# Substitutions in a nanobody against a Pseudonocardia anti-sigma factor antagonist

The target is an anti-sigma factor antagonist from Pseudonocardia.

Target sequence: MSDGDHPTMSVAVRQENETTTVVTVQGEVDLLTARQLMDALEQVWLERPQVTCVVIDLSGVTFLGSSGLGVLADLAGRTTSHTPGGIGPAVRLVAPKDNDAVIRPWTTMNLQQILPLHEDVESALAAS

Starting nanobody, numbered sequentially along the chain: QVQLVESGGGLVQAGGSLRLSCAASGRTSGLKAMGWFRRAPGKEREFVATILLSRDFAFYTDSVKGRFTISRDHAKNTVSLQMNSLRPEDTAVYYCAALKVPYGWDHEEAYDYWGQGTRVTVSA

The two are predicted to dock like this:
């Protein structure tokens, strides 16, 4: 690690289709970046009321600390009633099995039953 | 403003159990998490357990996993910590704390509100 290596996190948002948004997270999700992640994900909820599915792609995450877990769990667990019909978007999470930065905390905390991880975005989109 | 009141501390022999409770009052609608920290004699305050209030997701420090269970009673706006198989090293003042964001929950400096603490003593 050199003096010029500073961990960063980036969040990219794209529309997969009219009802599905994919949010791609890269880098380190920790106490310093958790607010940025929370803000980005909440903006998706606020700006796109027609979206029924949000896929959060964690495949580029290199560190996932307790703050990142809290943000993801909070957003995935929300009941939203701000859309017509009172149903908020489904949240689906993606991390390949070889991404130890995500898989290890998920295994340690036994989160798969509560907050399932999909192998890739294609698999997450096929779930219904 | 939120007020947190702990109860349930006391003296117990090793191997025994205690149940701590924390009642939250005031403007509680903005809270995202409630949890427990502890301070053993001569040590810094350390994270024990927290529960996210939007869903009952619970997180624990490694040394208490399998022995402690945090739970929430939505009707009474209370959070409880069931402490089983207690050991002398669990001796501490236990503090209830509440947090307005869903991150930083294992860092004491992130918490907005604190109780006065309840003492737990585990004798050999």
């Amino acid at each position: 690690m050199s003096d010029g290596d500073h961990p960063t996190m980036s969040v990219a948002v794209r529309q997969e289709n009219e009802t599905t948004t994919v949010v791609t997270v890269q880098g380190e999700v920790d106490l310093l970046t958790a607010r940025q992640l929370m803000d980005a994900l909440e903006q998706v909820w606020l700006e796109r009321p027609q979206v029924t599915c949000v896929v959060i792609d964690l495949s580029g995450v290199t560190f996932l600390g307790s703050s990142g877990l809290g943000v993801l769990a909070d957003l995935a667990g929300r009941t939203t009633s701000h859309t017509p019909g009172g149903i908020g978007p489904a949240v689906r999470l993606v991390a390949p099995k070889d991404n130890d930065a995500v898989i290890r905390p998920w295994t340690t905390m036994n989160l798969q039953q509560i907050l399932p991880l999909h192998e890739d975005v294609e698999s997450a989109l096929a779930a219904s | 403003q939120v007020q947190l009141v702990e109860s349930g501390g006391g003296l117990v022999q090793a191997g025994g159990s205690l149940r701590l409770s924390c009642a939250a009052s005031g403007r509680t609608s903005g809270l995202k998490a409630m949890g427990w920290f502890r301070r053993a004699p001569g040590k810094e305050r350390e994270f024990v357990a927290t529960i996210l209030l939007s869903r009952d997701f619970a997180f624990y420090t490694d040394s208490v996993k399998g022995r402690f269970t945090i739970s929430r009673d939505h009707a009474k706006n209370t959070v409880s910590l069931q402490m089983n198989s207690l050991r002398p090293e669990d001796t501490a003042v236990y503090y209830c704390a509440a947090l307005k964001v869903p991150y930083g929950w294992d860092h004491e400096e992130a918490y907005d509100y604190w109780g006065q603490g309840t003492r737990v003593t585990v004798s050999a």

All structures and binding effects described here are computed, and none is measured.

## S54Y

Binder S54, in CDR2, hydrogen-bonds to target D74. With S54Y, predicted binding goes down, and serine is retained. The variant cannot be placed reliably on the target, so its contacts are unknown. Tyrosine also has a hydroxyl, but probably holds it too far out to replace serine's bond.

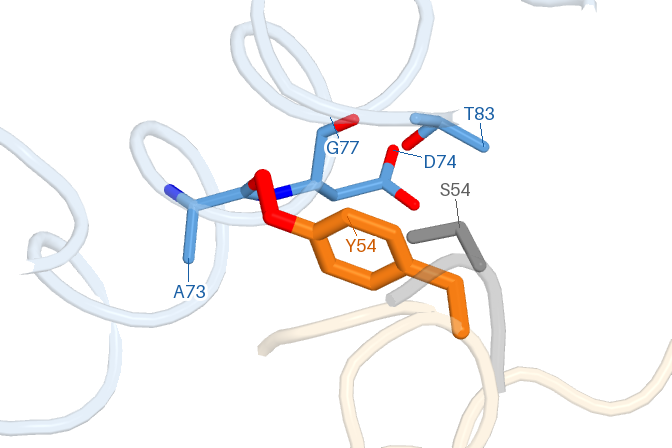
S54Y near target A73, D74, G77 and T83, with the old side chain gray, the new one orange and target residues blue. Each close-up shows one of several predicted models, with close polar atoms joined by dashes; a bond that most other predictions lack is treated as absent in the text.

## G104K

In CDR3, binder G104 hydrogen-bonds through its backbone to target S67. Relative to the parent sequence, G104K makes the modelled interaction weaker, so glycine stays. No dependable binding geometry emerges. A long, charged side chain may prevent the close approach that the backbone bond requires.

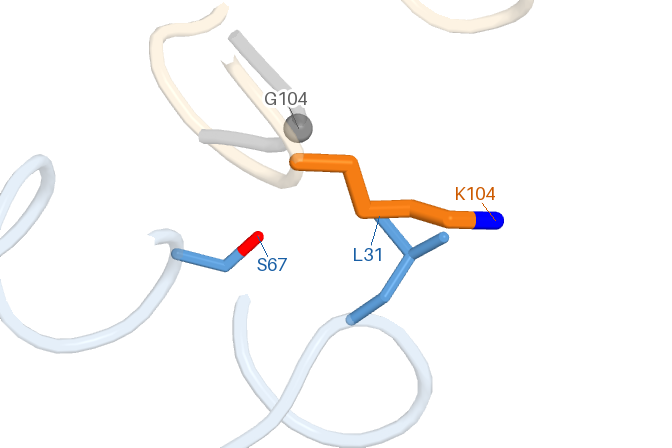
G104K laid onto the parent's pose, with target L31 and S67.

## R55V

Binder R55, in CDR2, rests against target G77. R55V is predicted to strengthen binding greatly, and this variant becomes the parent sequence. Valine keeps the contact and adds target H82 and I114. A compact nonpolar group probably suits the surface around G77 and I114 better than flexible, charged arginine.

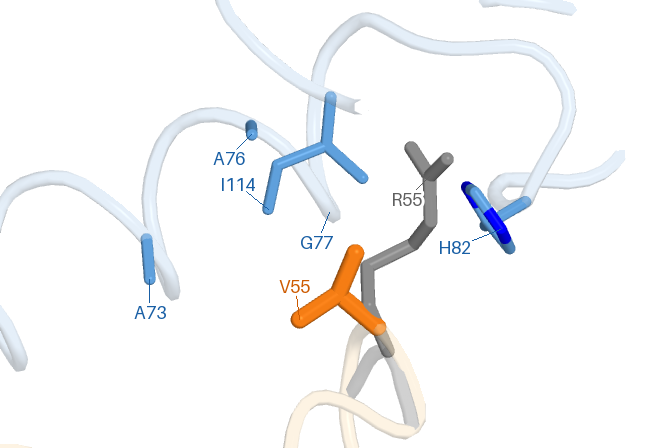
R55V with target A73, A76, G77, H82 and I114.

## P102G

Binder P102, in CDR3, lies against the target's helical residues M38, V71 and D74. Predicted engagement of the target wanes sharply with P102G, and proline is kept.

Glycine makes no lasting contact, and the binder shifts. Its W105 reaches target G70, but its L52, S54 and V55 lose contacts with target G70, D74 and G77, respectively. Proline likely supplies both nonpolar packing and the rigidity that keeps the loops in register.

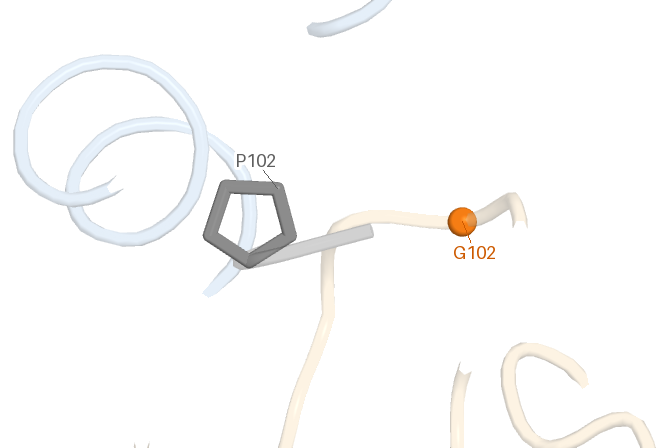
P102G, with the parent binder laid onto the variant's pose.

## K32H and A110E

Binder K32, in CDR1, forms a salt bridge with target D74 but sits near the like charge of target R78. Binder A110, in CDR3, has no consistent partner. With K32H and A110E together, computed binding goes up, and both enter the parent sequence.

H32 hydrogen-bonds to target D74, while E110 lies against target L31. Mostly neutral histidine may ease the repulsion, and glutamate's longer chain may add packing, but their contributions cannot be separated.

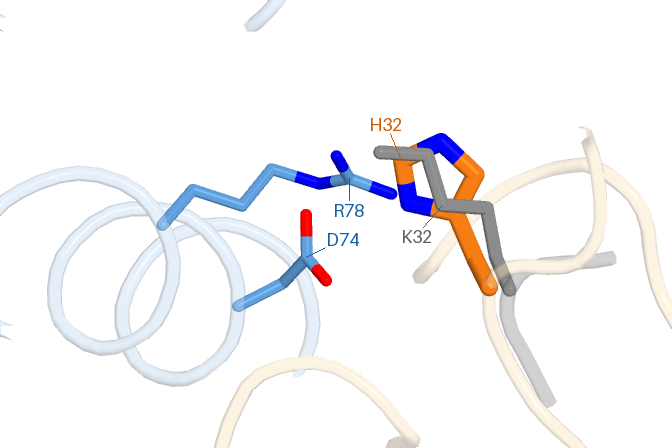
K32H with target D74 and R78.

## V55L

Binder V55 now touches target G77 and I114. Relative to the parent sequence, V55L makes the predicted interaction much weaker, and valine remains.

Leucine keeps both partners and adds target A73, while binder H32 and F57 gain packing against target D74 and M109, respectively. These contacts do not explain the decline. Valine's shorter, beta-branched shape may fit with less strain.

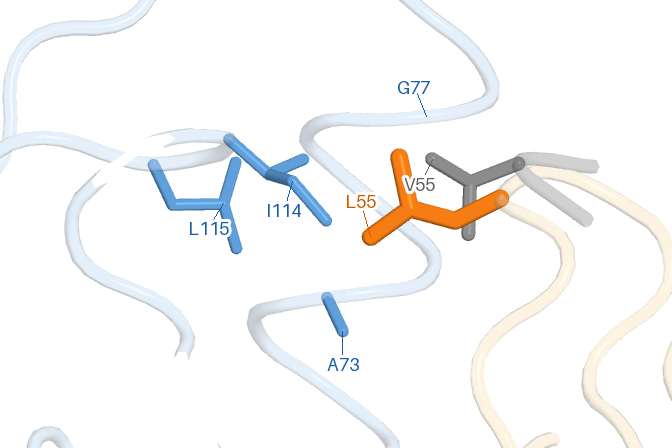
V55L with target A73, G77, I114 and L115.

## D106H

Binder D106, in CDR3, hydrogen-bonds to target S66. D106H is predicted to weaken binding substantially and is not carried forward. The variant's placement is uncertain. A small carboxylate plausibly accepts the bond from serine more readily than a bulkier imidazole ring.

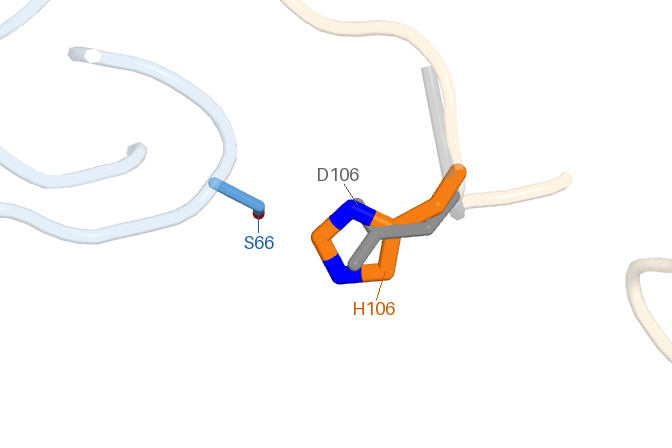
D106H laid onto the parent's pose, with target S66.

## V55Y and W105L

Binder V55 contacts target G77 and I114, while binder W105, in CDR3, lies against target S66 and hydrogen-bonds to its backbone. Modelled engagement falls steeply with V55Y and W105L, and neither is kept.

Y55 spreads across target A73, G77, H82, I114 and L115 and bonds to the I114 backbone, but L105 finds no stable partner. Binder F57 and F59 gain contacts, whereas binder S54 loses its hold on target G77 and the D74 backbone. Tyrosine crowding CDR2, removal of the indole, or both could be responsible.

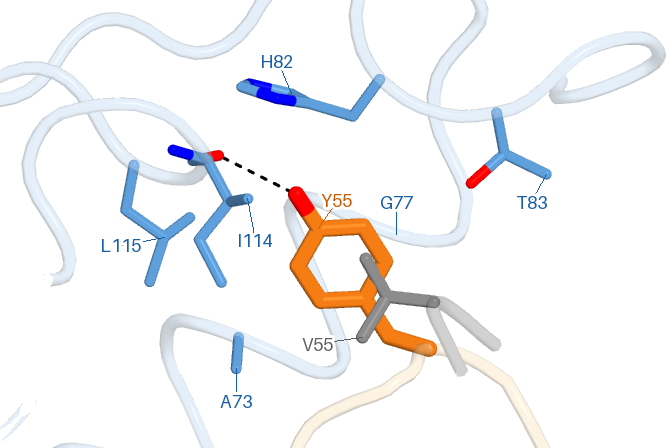
V55Y with target A73, G77, H82, T83, I114 and L115.

## L52I

Binder L52, in CDR2, sits against G70, A73 and D74 on a target helix. Predicted binding rises with L52I, which joins the parent sequence. Isoleucine retains target A73 and D74 but leaves G70, and binder V55 now also reaches A73. Moving the branch nearer the backbone may help the loop settle against the helix.

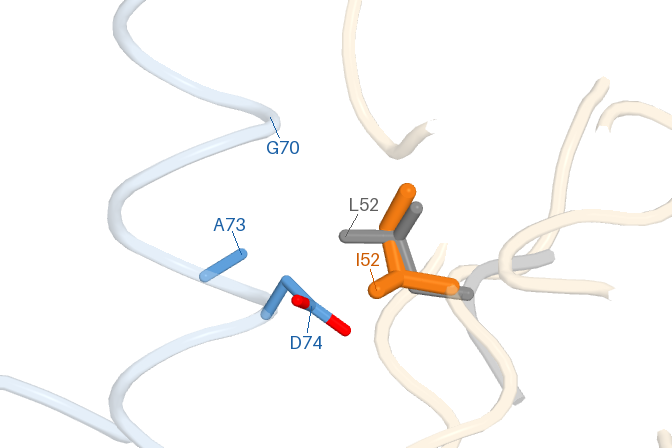
L52I with target G70, A73 and D74.

## F59N

Binder F59, in CDR2, covers a nonpolar patch formed by target L69, G70, M109 and L111. Compared with the parent sequence, F59N makes the computed interaction far weaker, so phenylalanine stays. The modelled complex is too uncertain to assign contacts. Small, polar asparagine probably cannot bury this patch as the ring does.

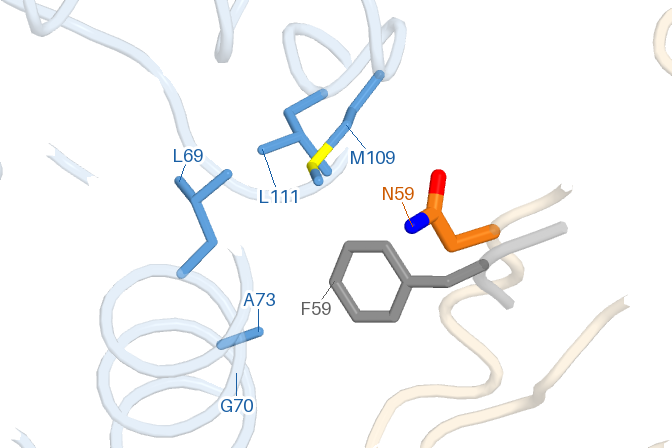
F59N with target L69, G70, A73, M109 and L111.

## I52F and E110D

Binder I52 touches target A73 and D74, and binder E110 touches target L31. Together, I52F and E110D are predicted to weaken binding greatly, and both are dropped. The variant has no reliable pose. Phenylalanine may crowd the helix and aspartate may fall short of L31, but neither substitution is tested alone.

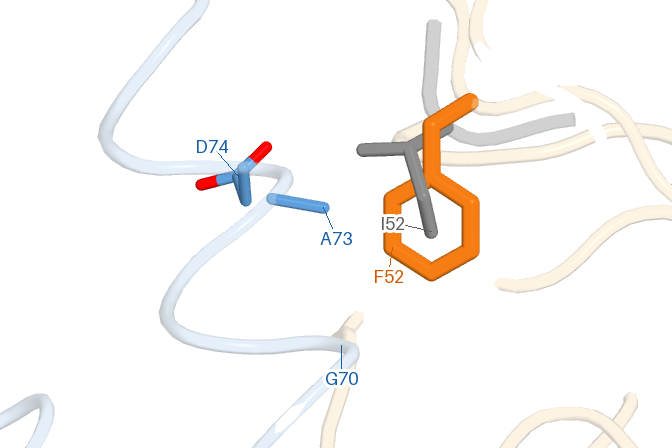
I52F with target G70, A73 and D74.

## H107Y

Binder H107, in CDR3, also rests on target L31. Predicted engagement persists almost unchanged with H107Y, and the parent sequence keeps histidine. Tyrosine makes the same contact, suggesting that either ring offers the leucine an adequate surface.

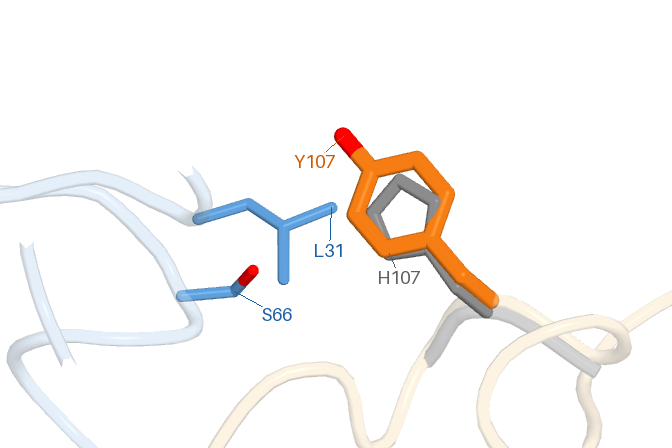
H107Y with target L31 and S66.

## F57V

Binder F57, in CDR2, contacts target N110, L111 and I114. With F57V, predicted binding drops sharply, so phenylalanine is retained.

Valine touches target A73, L111 and I114 but not N110. Binder I52 also loses target A73, and binder V55 loses target I114. The ring likely both fills this hydrophobic region and supports neighboring CDR2 side chains.

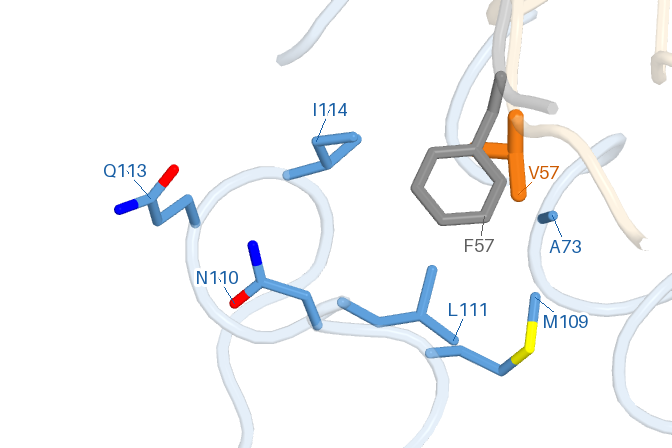
F57V with target A73, M109, N110, L111, Q113 and I114.

## I52H and H107V

Binder I52 meets target A73 and D74, while binder H107 meets target L31. Relative to the parent sequence, I52H with H107V makes the modelled interaction much weaker, and neither is adopted.

V107 still reaches target L31, but H52 touches only target G70. Binder P102 gains a backbone hydrogen bond with target V71, while binder S54, V55 and F59 lose the target's D74 backbone, A73 and L69, respectively. This pattern suggests that a polar ring disturbs CDR2, although H107V may contribute.

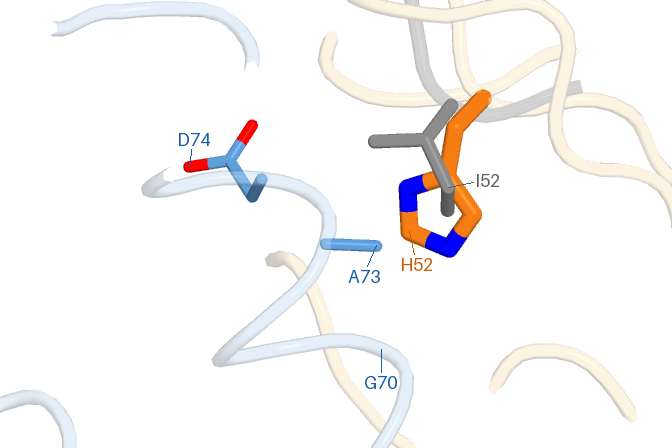
I52H with target G70, A73 and D74.

## W105F

Binder W105 lies against target S66 and hydrogen-bonds to its backbone. W105F is predicted to weaken binding markedly, and tryptophan stays.

Phenylalanine contacts target S66 and G70 without the hydrogen bond. Binder V55 trades target A73 for H82, and binder E110 leaves target L31. Binder F59 gains target A73, and binder K65 bonds to the backbone of target T108. The missing indole NH is a likely cause of the decline.

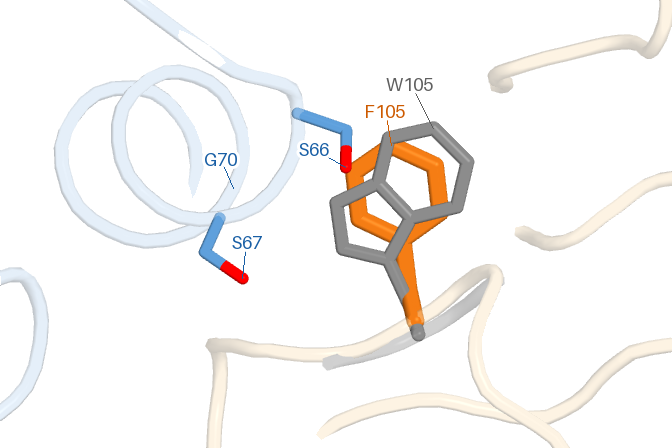
W105F with target S66, S67 and G70.

## K32H, L52I, R55V and A110E combined

The best design carries these four substitutions. It has a confidently modelled interface and is predicted to bind far better than the starting nanobody.

Final sequence: QVQLVESGGGLVQAGGSLRLSCAASGRTSGLHAMGWFRRAPGKEREFVATIILSVDFAFYTDSVKGRFTISRDHAKNTVSLQMNSLRPEDTAVYYCAALKVPYGWDHEEEYDYWGQGTRVTVSA

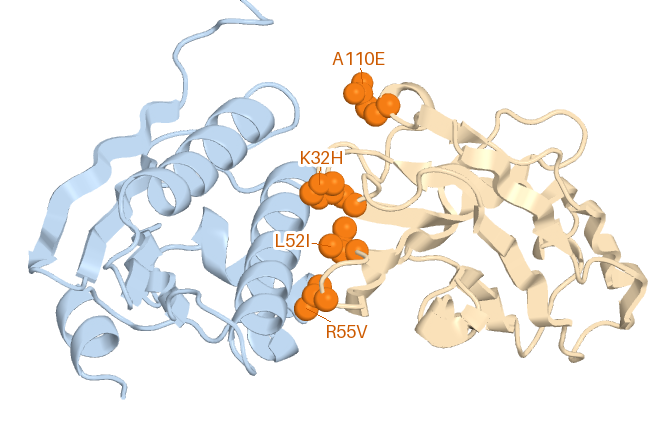
The final complex, with the target pale blue, the binder pale orange and the substituted side chains as orange spheres.

In CDR2, the predictions favor compact, beta-branched I52 and V55 against the target helix bearing A73, D74 and G77, with small S54 bonding to D74. Aromatic binder residues F57 and F59 suit the hydrophobic surface around target M109, L111 and I114.

In CDR3, they favor rigid P102 against target M38 and V71, beside the unvaried binder Y103, with G104, W105 and D106 providing hydrogen bonds to target S66 and S67. Binder H32 and E110 are favored as a pair, and position 107 accepts histidine or tyrosine.

They disfavor arginine or leucine at binder position 55, bulk at 54 or 104, glycine at 102, smaller replacements for the phenylalanines, and changes to the hydrogen-bonding groups at 105 and 106. Extra contacts alone do not ensure stronger predicted binding.